Client: Which surface of the Fels-1 prophage protein does this nanobody cover?

The target sequence is: MSTELKEKLITLLEEQFLTAADMQNFEAVLTAKIREQGWFLQKNFTVIGLSDGRNGRVDYMVTTRTGEKCAIEADNRSPRKRSLLKLSELPAGVSGFVLLKDGKQPLRYCVNGVDVIRATQFRC

The starting nanobody is: QVQLVESGGGLVQAGASLRLSCAASGSISSSGTKFMGWYRQAPGKQRELVAAISLNTGRTNYADSVKGRFTISRDRAKNMVYLQMNSLKPEDTAVYYCNFVRTTPPAIVHSWGQGTQVTVSS

Here is the predicted structure of the unmutated complex.
């Protein structure tokens, strides 16, 4: 399973959400930074036939010019169980991680094989 | 639609081997990125990936817990995928599900088999 795009995305995002204004414009900032790389961003990417018998959507799917894909689930302070299920069932060759939008310190950890990051420090 | 039928599960002693087979039938689109593989689910746990093989390139992918012990392969002519499971451990006990997944914008689409039980006694 290739994680090269995932690691590039995590590195890119760790530097981008440095202010309260950046977090207020989260989706616009995310979109702009991904497009600056020459990558494609799709919102609400559909996943059909998850193991619980239901369909779902991942918040964002990033695709490179060569077709490499990485999904992003944007959650608040902690990863939702639903986000972890969707990301754990992505096919081989499609990476994914949870991006936490809320909280005060950068962090990175793993839950059920899924990376969870908070990319920015939010200071008031 | 893709239909998947697994076979080859059973009860074995630790250290033994089993080979799982999955027959795929139905309409398989020529487009998109396609994988077949195996997930497993132990009681009270989430279904987890075990091994996958690309139907486009033949590249394989394995969970860390099975690397070196399990081997995924395919027979392209018969639309069959196999999981050779060696050096089985009690922690490998689970229902094993064959999986087909196709990625094509705007969607990822899974198909699942009914599952086959593998039980490894100590």
């Amino acid at each position: 399973m290739s994680t090269e795009l995932k690691e590039k995305l995590i590195t890119l995002l760790e530097e981008q959400f440095l202010t309260a204004a950046d977090m207020q414009n989260f989706e616009a900032v995310l979109t702009a930074k991904i497009r600056e790389q020459g990558w494609f961003l799709q919102k609400n990417f559909t996943v059909i036939g998850l193991s619980d018998g239901r369909n779902g959507r991942v918040d964002y799917m990033v695709t490179t010019r060569t077709g490499e894909k990485c999904a992003i689930e944007a959650d608040n302070r902690s990863p939702r169980k639903r986000s972890l299920l969707k990301l754990s069932e992505l096919p081989a060759g499609v990476s994914g991680f949870v991006l936490l939008k809320d909280g005060k310190q950068p962090l990175r950890y793993c839950v059920n094989g899924v990376d969870v990051i908070r990319a920015t420090q939010f200071r008031c | 639609q893709v239909q998947l039928v697994e076979s080859g599960g059973g009860l074995v002693q630790a250290g033994a081997s089993l080979r799982l087979s999955c027959a795929a039938s139905g309409s398989i689109s020529s487009s998109g990125t396609k994988f077949m593989g195996w997930y497993r689910q132990a009681p009270g746990k989430q279904r987890e990936l075990v091994a996958a093989i690309s139907l486009n390139t033949g590249r394989t992918n394995y969970a860390d817990s099975v690397k070196g012990r399990f081997t995924i392969s395919r027979d392209r002519a018969k639309n069959m995928v196999y999981l050779q499971m060696n050096s089985l451990k009690p922690e490998d006990t689970a229902v094993y599900y064959c999986n087909f997944v196709r990625t094509t914008p705007p969607a990822i689409v899974h198909s699942w088999g009914q599952g086959t039980q593998v039980t490894v006694s100590s």

Consultant: It covers a strand and the loop following it, target F45 to S51, and a neighbouring helix and loop around L85 to A92. The binder's CDR3 loop lies along the strand, making backbone hydrogen bonds to target T46 and I48. Numbering is sequential along each chain, with no antibody scheme. All structures and outcomes here are computed, and none has been measured experimentally. Each mutant is built on the best design so far, the incumbent, and compared with it.

Client: Consider I to L at position 108 of the binder. Does it raise, lower, or preserve binding to the target?

Consultant: It lowers predicted binding sharply. Like isoleucine, leucine rests against target F45, V47 and P91 and keeps the backbone bonds to T46 and I48. Binder Y39 even gains a hydrogen bond to the target L90 backbone. The contacts don't explain the loss, though leucine's different branching may fit less well.

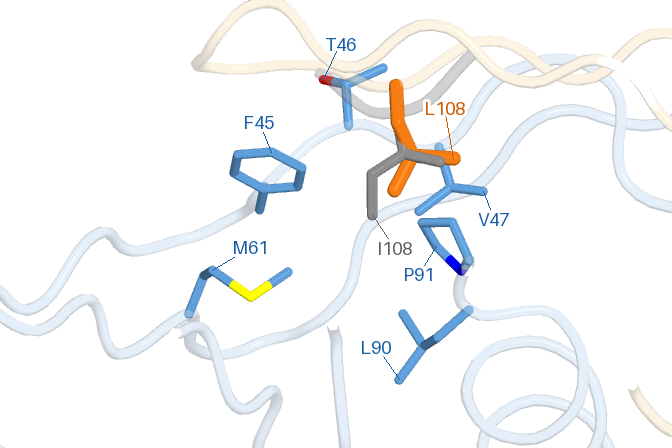
I to L at position 108 near target F45, V47 and P91, with the old side chain gray, the new one orange and target residues blue. Only one of the repeated predictions is pictured each time, with dashes for its possible hydrogen bonds; the text counts only contacts that most of the models share.

Client: What does A to P at position 107 do to the strength of the complex?

Consultant: It is predicted to weaken it greatly. Alanine sits against target T46, whereas the mutant has no reliable placement. Proline restricts the backbone, which may prevent this stretch of CDR3 from pairing with the target strand.

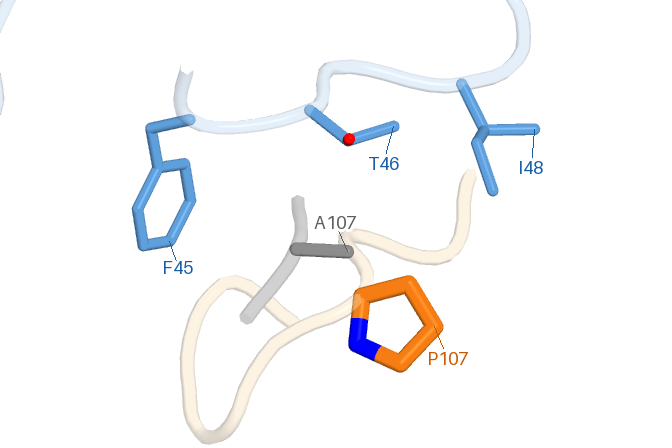
A to P at position 107, laid onto the earlier pose beside target F45, T46 and I48.

Client: Say what I to G at position 108 does to the interaction with the target.

Consultant: It loosens the modelled interaction severely. The binder adopts a different pose, where glycine only grazes target Q105. Removing the side chain that meets target F45, V47 and P91 probably removes a hydrophobic anchor.

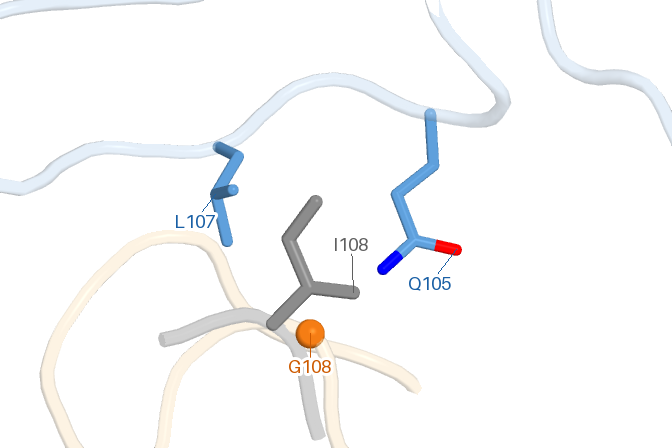
I to G at position 108, with the old binder laid onto the new pose near target Q105 and L107.

Client: Consider I to T at position 108. Does binding rise, fall, or hold?

Consultant: Predicted binding falls steeply, and no dependable pose emerges. Threonine branches like isoleucine but is smaller and carries a hydroxyl, probably a poor match for nonpolar target F45, V47 and P91.

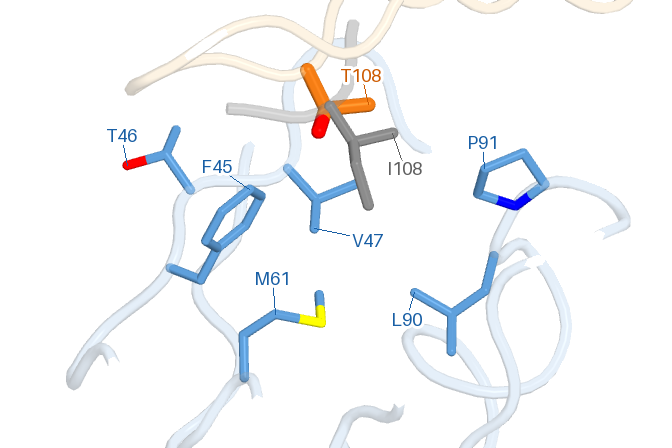
I to T at position 108, laid onto the earlier pose near target F45, V47 and P91.

Client: What does H to K at position 110 do to the complex?

Consultant: It weakens the predicted complex greatly. This CDR3 histidine pairs its backbone with target I48, touches G49 and hydrogen-bonds to the E89 backbone. With lysine, the binder's placement is uncertain. A long, charged chain may be unable to reproduce the compact ring's fit and hydrogen bond.

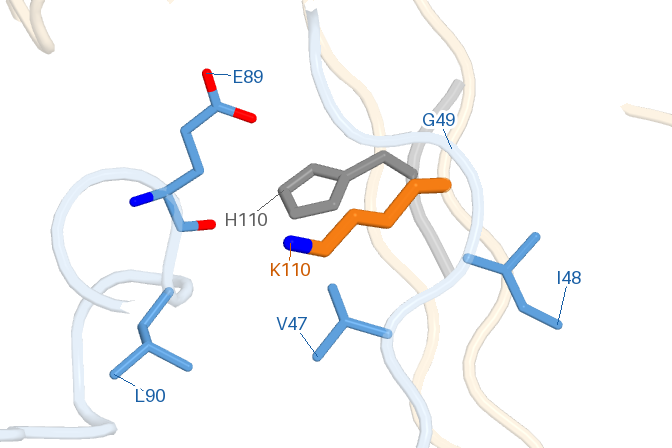
H to K at position 110, laid onto the earlier pose near target I48, G49 and E89.

Client: Say what T to E at position 103 does to the interaction.

Consultant: It is expected to loosen it. Threonine, in CDR3, touches target K69, and glutamate keeps that contact while adding a salt bridge. Binder F35 also gains contact with target P91, and binder Q46 a hydrogen bond to target N112. These gains don't account for the decline; perhaps the salt bridge fails to repay the cost of drawing glutamate away from water.

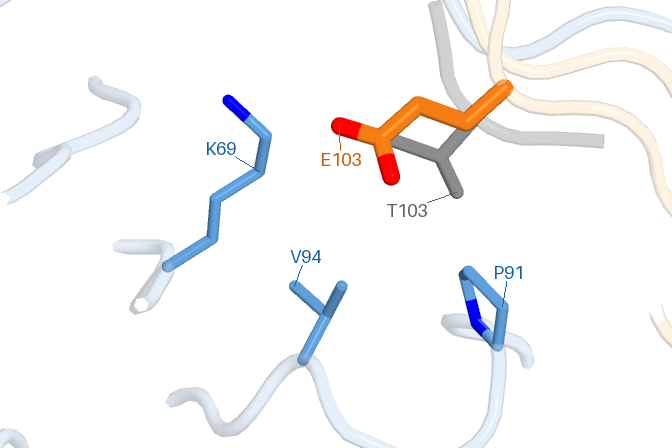
T to E at position 103, with target K69, P91 and V94.

Client: Consider A to Y at position 107. Does it raise, lower, or preserve binding?

Consultant: It raises predicted binding, and this mutant replaces the starting design as the incumbent. Tyrosine lies against target T46, as alanine does. Elsewhere, binder P105 now meets target F45, and binder W112 meets target E89. The benefit may come from a small resettling of the loop rather than from the ring itself.

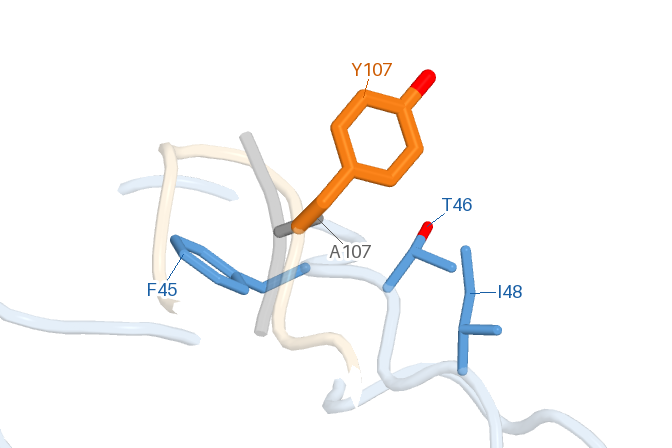
A to Y at position 107, with target F45, T46 and I48.

Client: What does S to V at position 30 do to the strength of the complex?

Consultant: Nothing notable is predicted, so serine stays. Neither residue makes lasting contact with the target from this CDR1 position, which probably explains why a change from polar to nonpolar matters little.

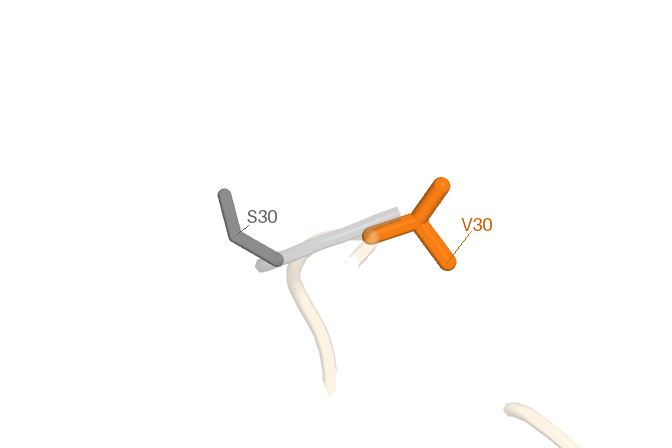
S to V at position 30, with no target residue close enough to draw.

Client: Say what V to W at position 101 does to the interaction.

Consultant: It loosens the computed interaction drastically. This CDR3 valine rests on target P91, while the tryptophan mutant finds no convincing pose. The large ring probably needs more room than this spot offers.

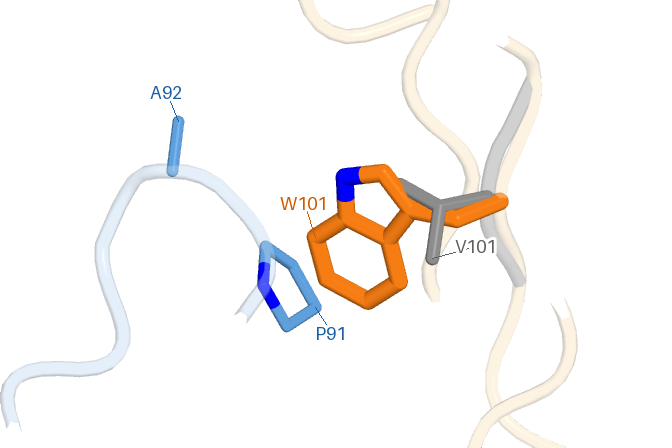
V to W at position 101, laid onto the earlier pose near target P91 and A92.

Client: Consider Y to Q at position 107. Is binding raised, lowered, or preserved?

Consultant: Predicted binding is preserved, and the incumbent keeps tyrosine. Packing against target T46 gives way to light brushes with F45, T46 and I48, while binder P106 gains contact with target F45. An aromatic ring seems unnecessary here.

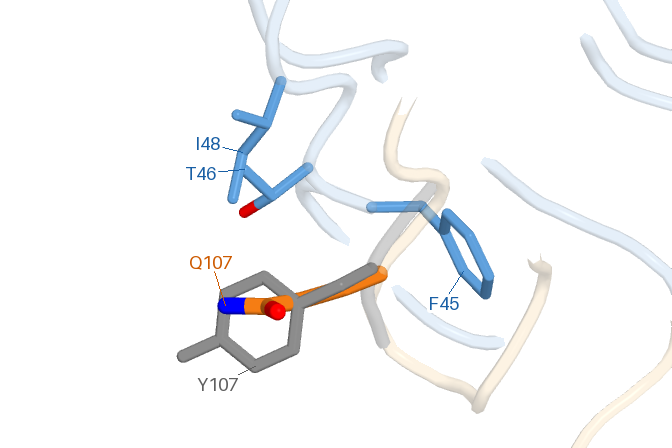
Y to Q at position 107, with target F45, T46 and I48.

Client: What does I to V at position 108 do to the complex?

Consultant: It is predicted to weaken it greatly. Valine retains the contacts with target F45, V47 and P91 and the backbone bonds to T46 and I48, so no lost partner explains it. Valine is one carbon smaller, though. Together with leucine, glycine and threonine, it suggests that this hydrophobic site needs both isoleucine's volume and its shape.

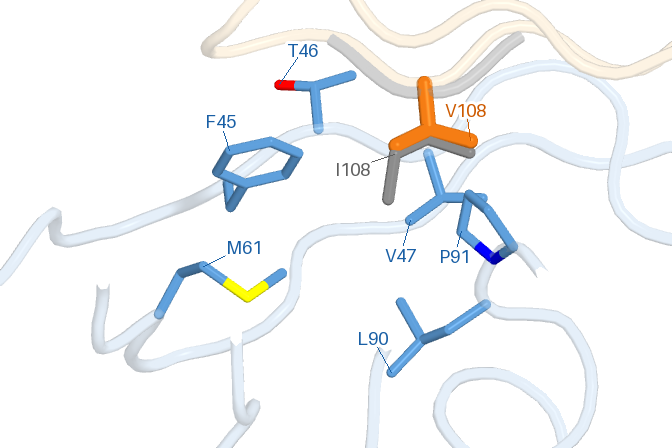
I to V at position 108, with target F45, V47, M61 and P91.

Client: Say what S to T at position 30 does to the interaction.

Consultant: Nothing notable; the modelled interaction holds, and the incumbent stands. Threonine, like serine, has no steady partner on the target. Binder P106 picks up contact with target F45, without evident benefit.

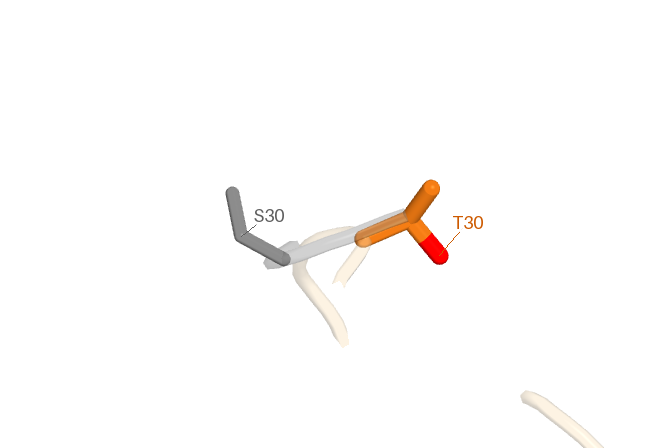
S to T at position 30, with no target residue near enough to show.

Client: Consider F to Y at position 35. Does it raise, lower, or preserve binding?

Consultant: It preserves expected binding, and phenylalanine stays. Either ring at this CDR1 position lies against target A92, and tyrosine adds a hydrogen bond to that residue's backbone. The new bond may merely replace one made with water.

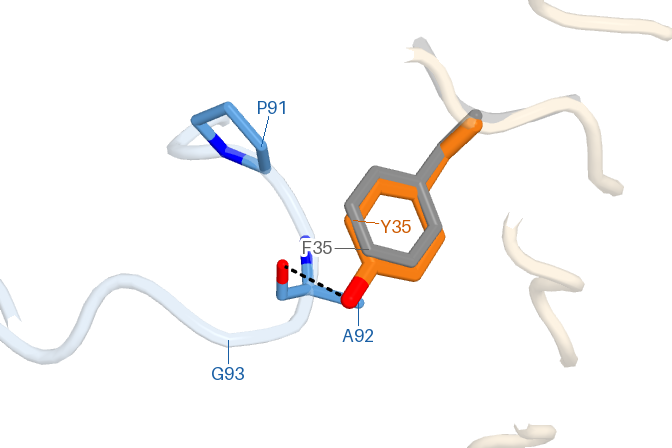
F to Y at position 35, with target P91, A92 and G93.

Client: What does P to F at position 105 do to the strength of the complex?

Consultant: It weakens the predicted complex. Proline, in CDR3, touches target F45, and phenylalanine touches both F45 and Q42, so the contacts give no clear reason. Perhaps a wholly nonpolar ring beside polar Q42 offers too little to offset losing proline's rigidity.

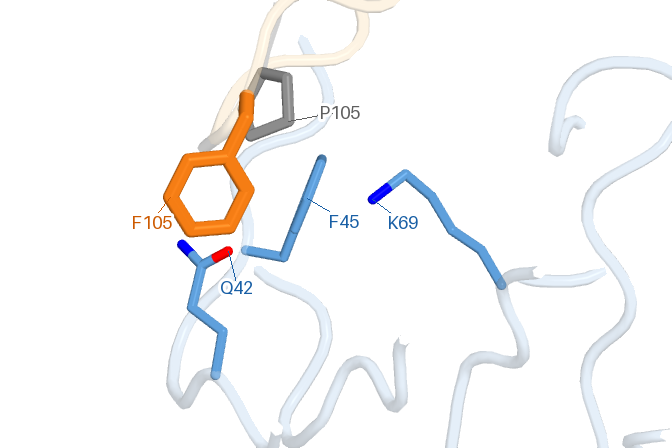
P to F at position 105, with target Q42, F45 and K69.

Client: Say what P to N at position 106 does to the interaction.

Consultant: It tightens the predicted interaction, and this mutant, which also carries Y107, becomes the incumbent. Proline's backbone bond to target T46 goes, and asparagine only skims Q42, F45 and T46. Meanwhile, binder P105 trades its contact with target F45 for a backbone hydrogen bond to Q42, and binder T103 settles against target K69. The gain may be indirect, with a freer backbone letting neighbours shift.

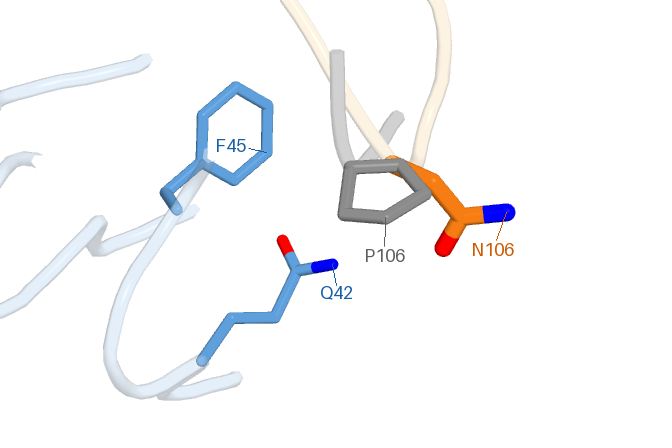
P to N at position 106, with target Q42 and F45.

Client: Consider Y to A at position 107. Does binding rise, fall, or hold?

Consultant: Predicted binding holds, and the incumbent retains tyrosine. Alanine still meets target T46, and binder H110 gains packing against target E89. With binder N106 present, tyrosine's earlier advantage is no longer apparent, suggesting that its value depends on the surrounding loop.

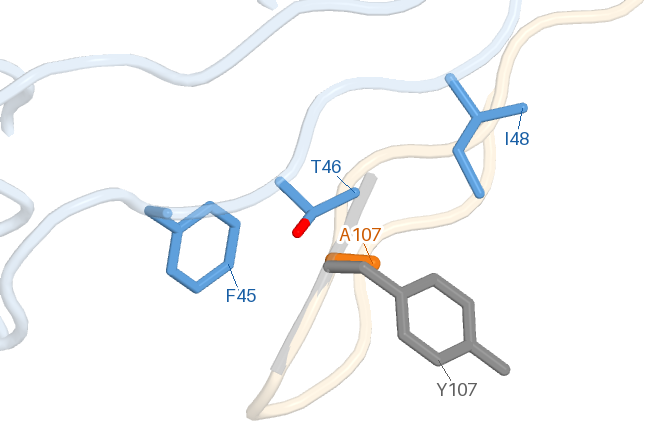
Y to A at position 107, with target F45, T46 and I48.

Client: What does P to Y at position 105 do to the complex?

Consultant: Nothing notable in the prediction, so proline stays. Tyrosine keeps the backbone hydrogen bond to target Q42 and also leans against that residue. Its milder outcome than phenylalanine's could reflect the hydroxyl or the neighbouring binder N106; these mutants cannot separate the two.

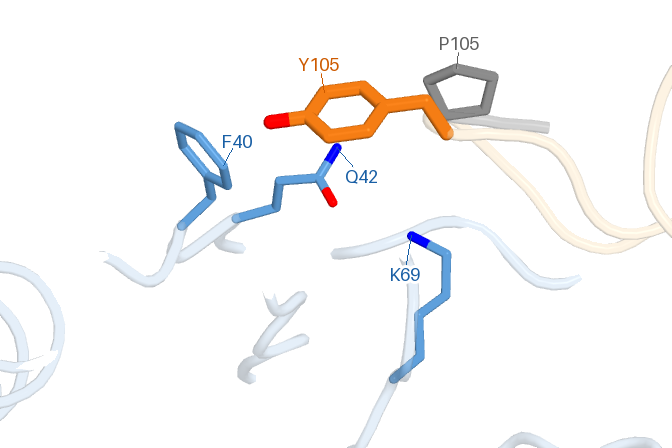
P to Y at position 105, with target F40, Q42 and K69.

Client: Which design comes out best overall?

Consultant: The one carrying two mutations, A to Y at position 107 and P to N at position 106. Its predicted binding is far better than the starting design's, and its interface is modelled with confidence.

Its sequence is: QVQLVESGGGLVQAGASLRLSCAASGSISSSGTKFMGWYRQAPGKQRELVAAISLNTGRTNYADSVKGRFTISRDRAKNMVYLQMNSLKPEDTAVYYCNFVRTTPNYIVHSWGQGTQVTVSS

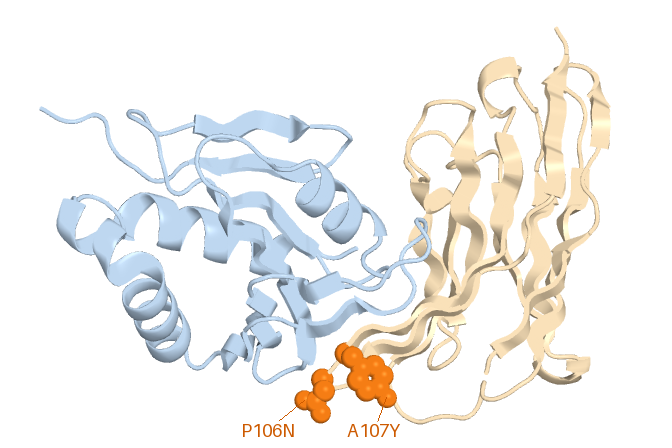
The whole final complex, with the target pale blue, the binder pale orange and side chains that differ from the start as orange spheres.

Client: So what does this target want from a binder?

Consultant: The predictions favor a CDR3 that pairs its backbone with target T46 and I48 through binder positions 108 and 110. They favor isoleucine at 108 against target F45, V47 and P91, where even leucine and valine fare far worse. They also prefer histidine over lysine at 110, and compact valine over tryptophan at 101.

Earlier in the loop, asparagine is preferred to proline at 106. Position 107 accepts tyrosine, glutamine or, alongside N106, alanine. Position 105 accepts proline or, again alongside N106, tyrosine. Position 35 takes either aromatic ring tried, and position 30 appears indifferent. Binder framework residues Q46, R47 and W112 also meet the target, but no mutant tests them.

The predictions argue against proline at 107, glutamate at 103 and, at least beside P106, phenylalanine at 105. They favor a close fit and a suitable loop shape over simply adding contacts.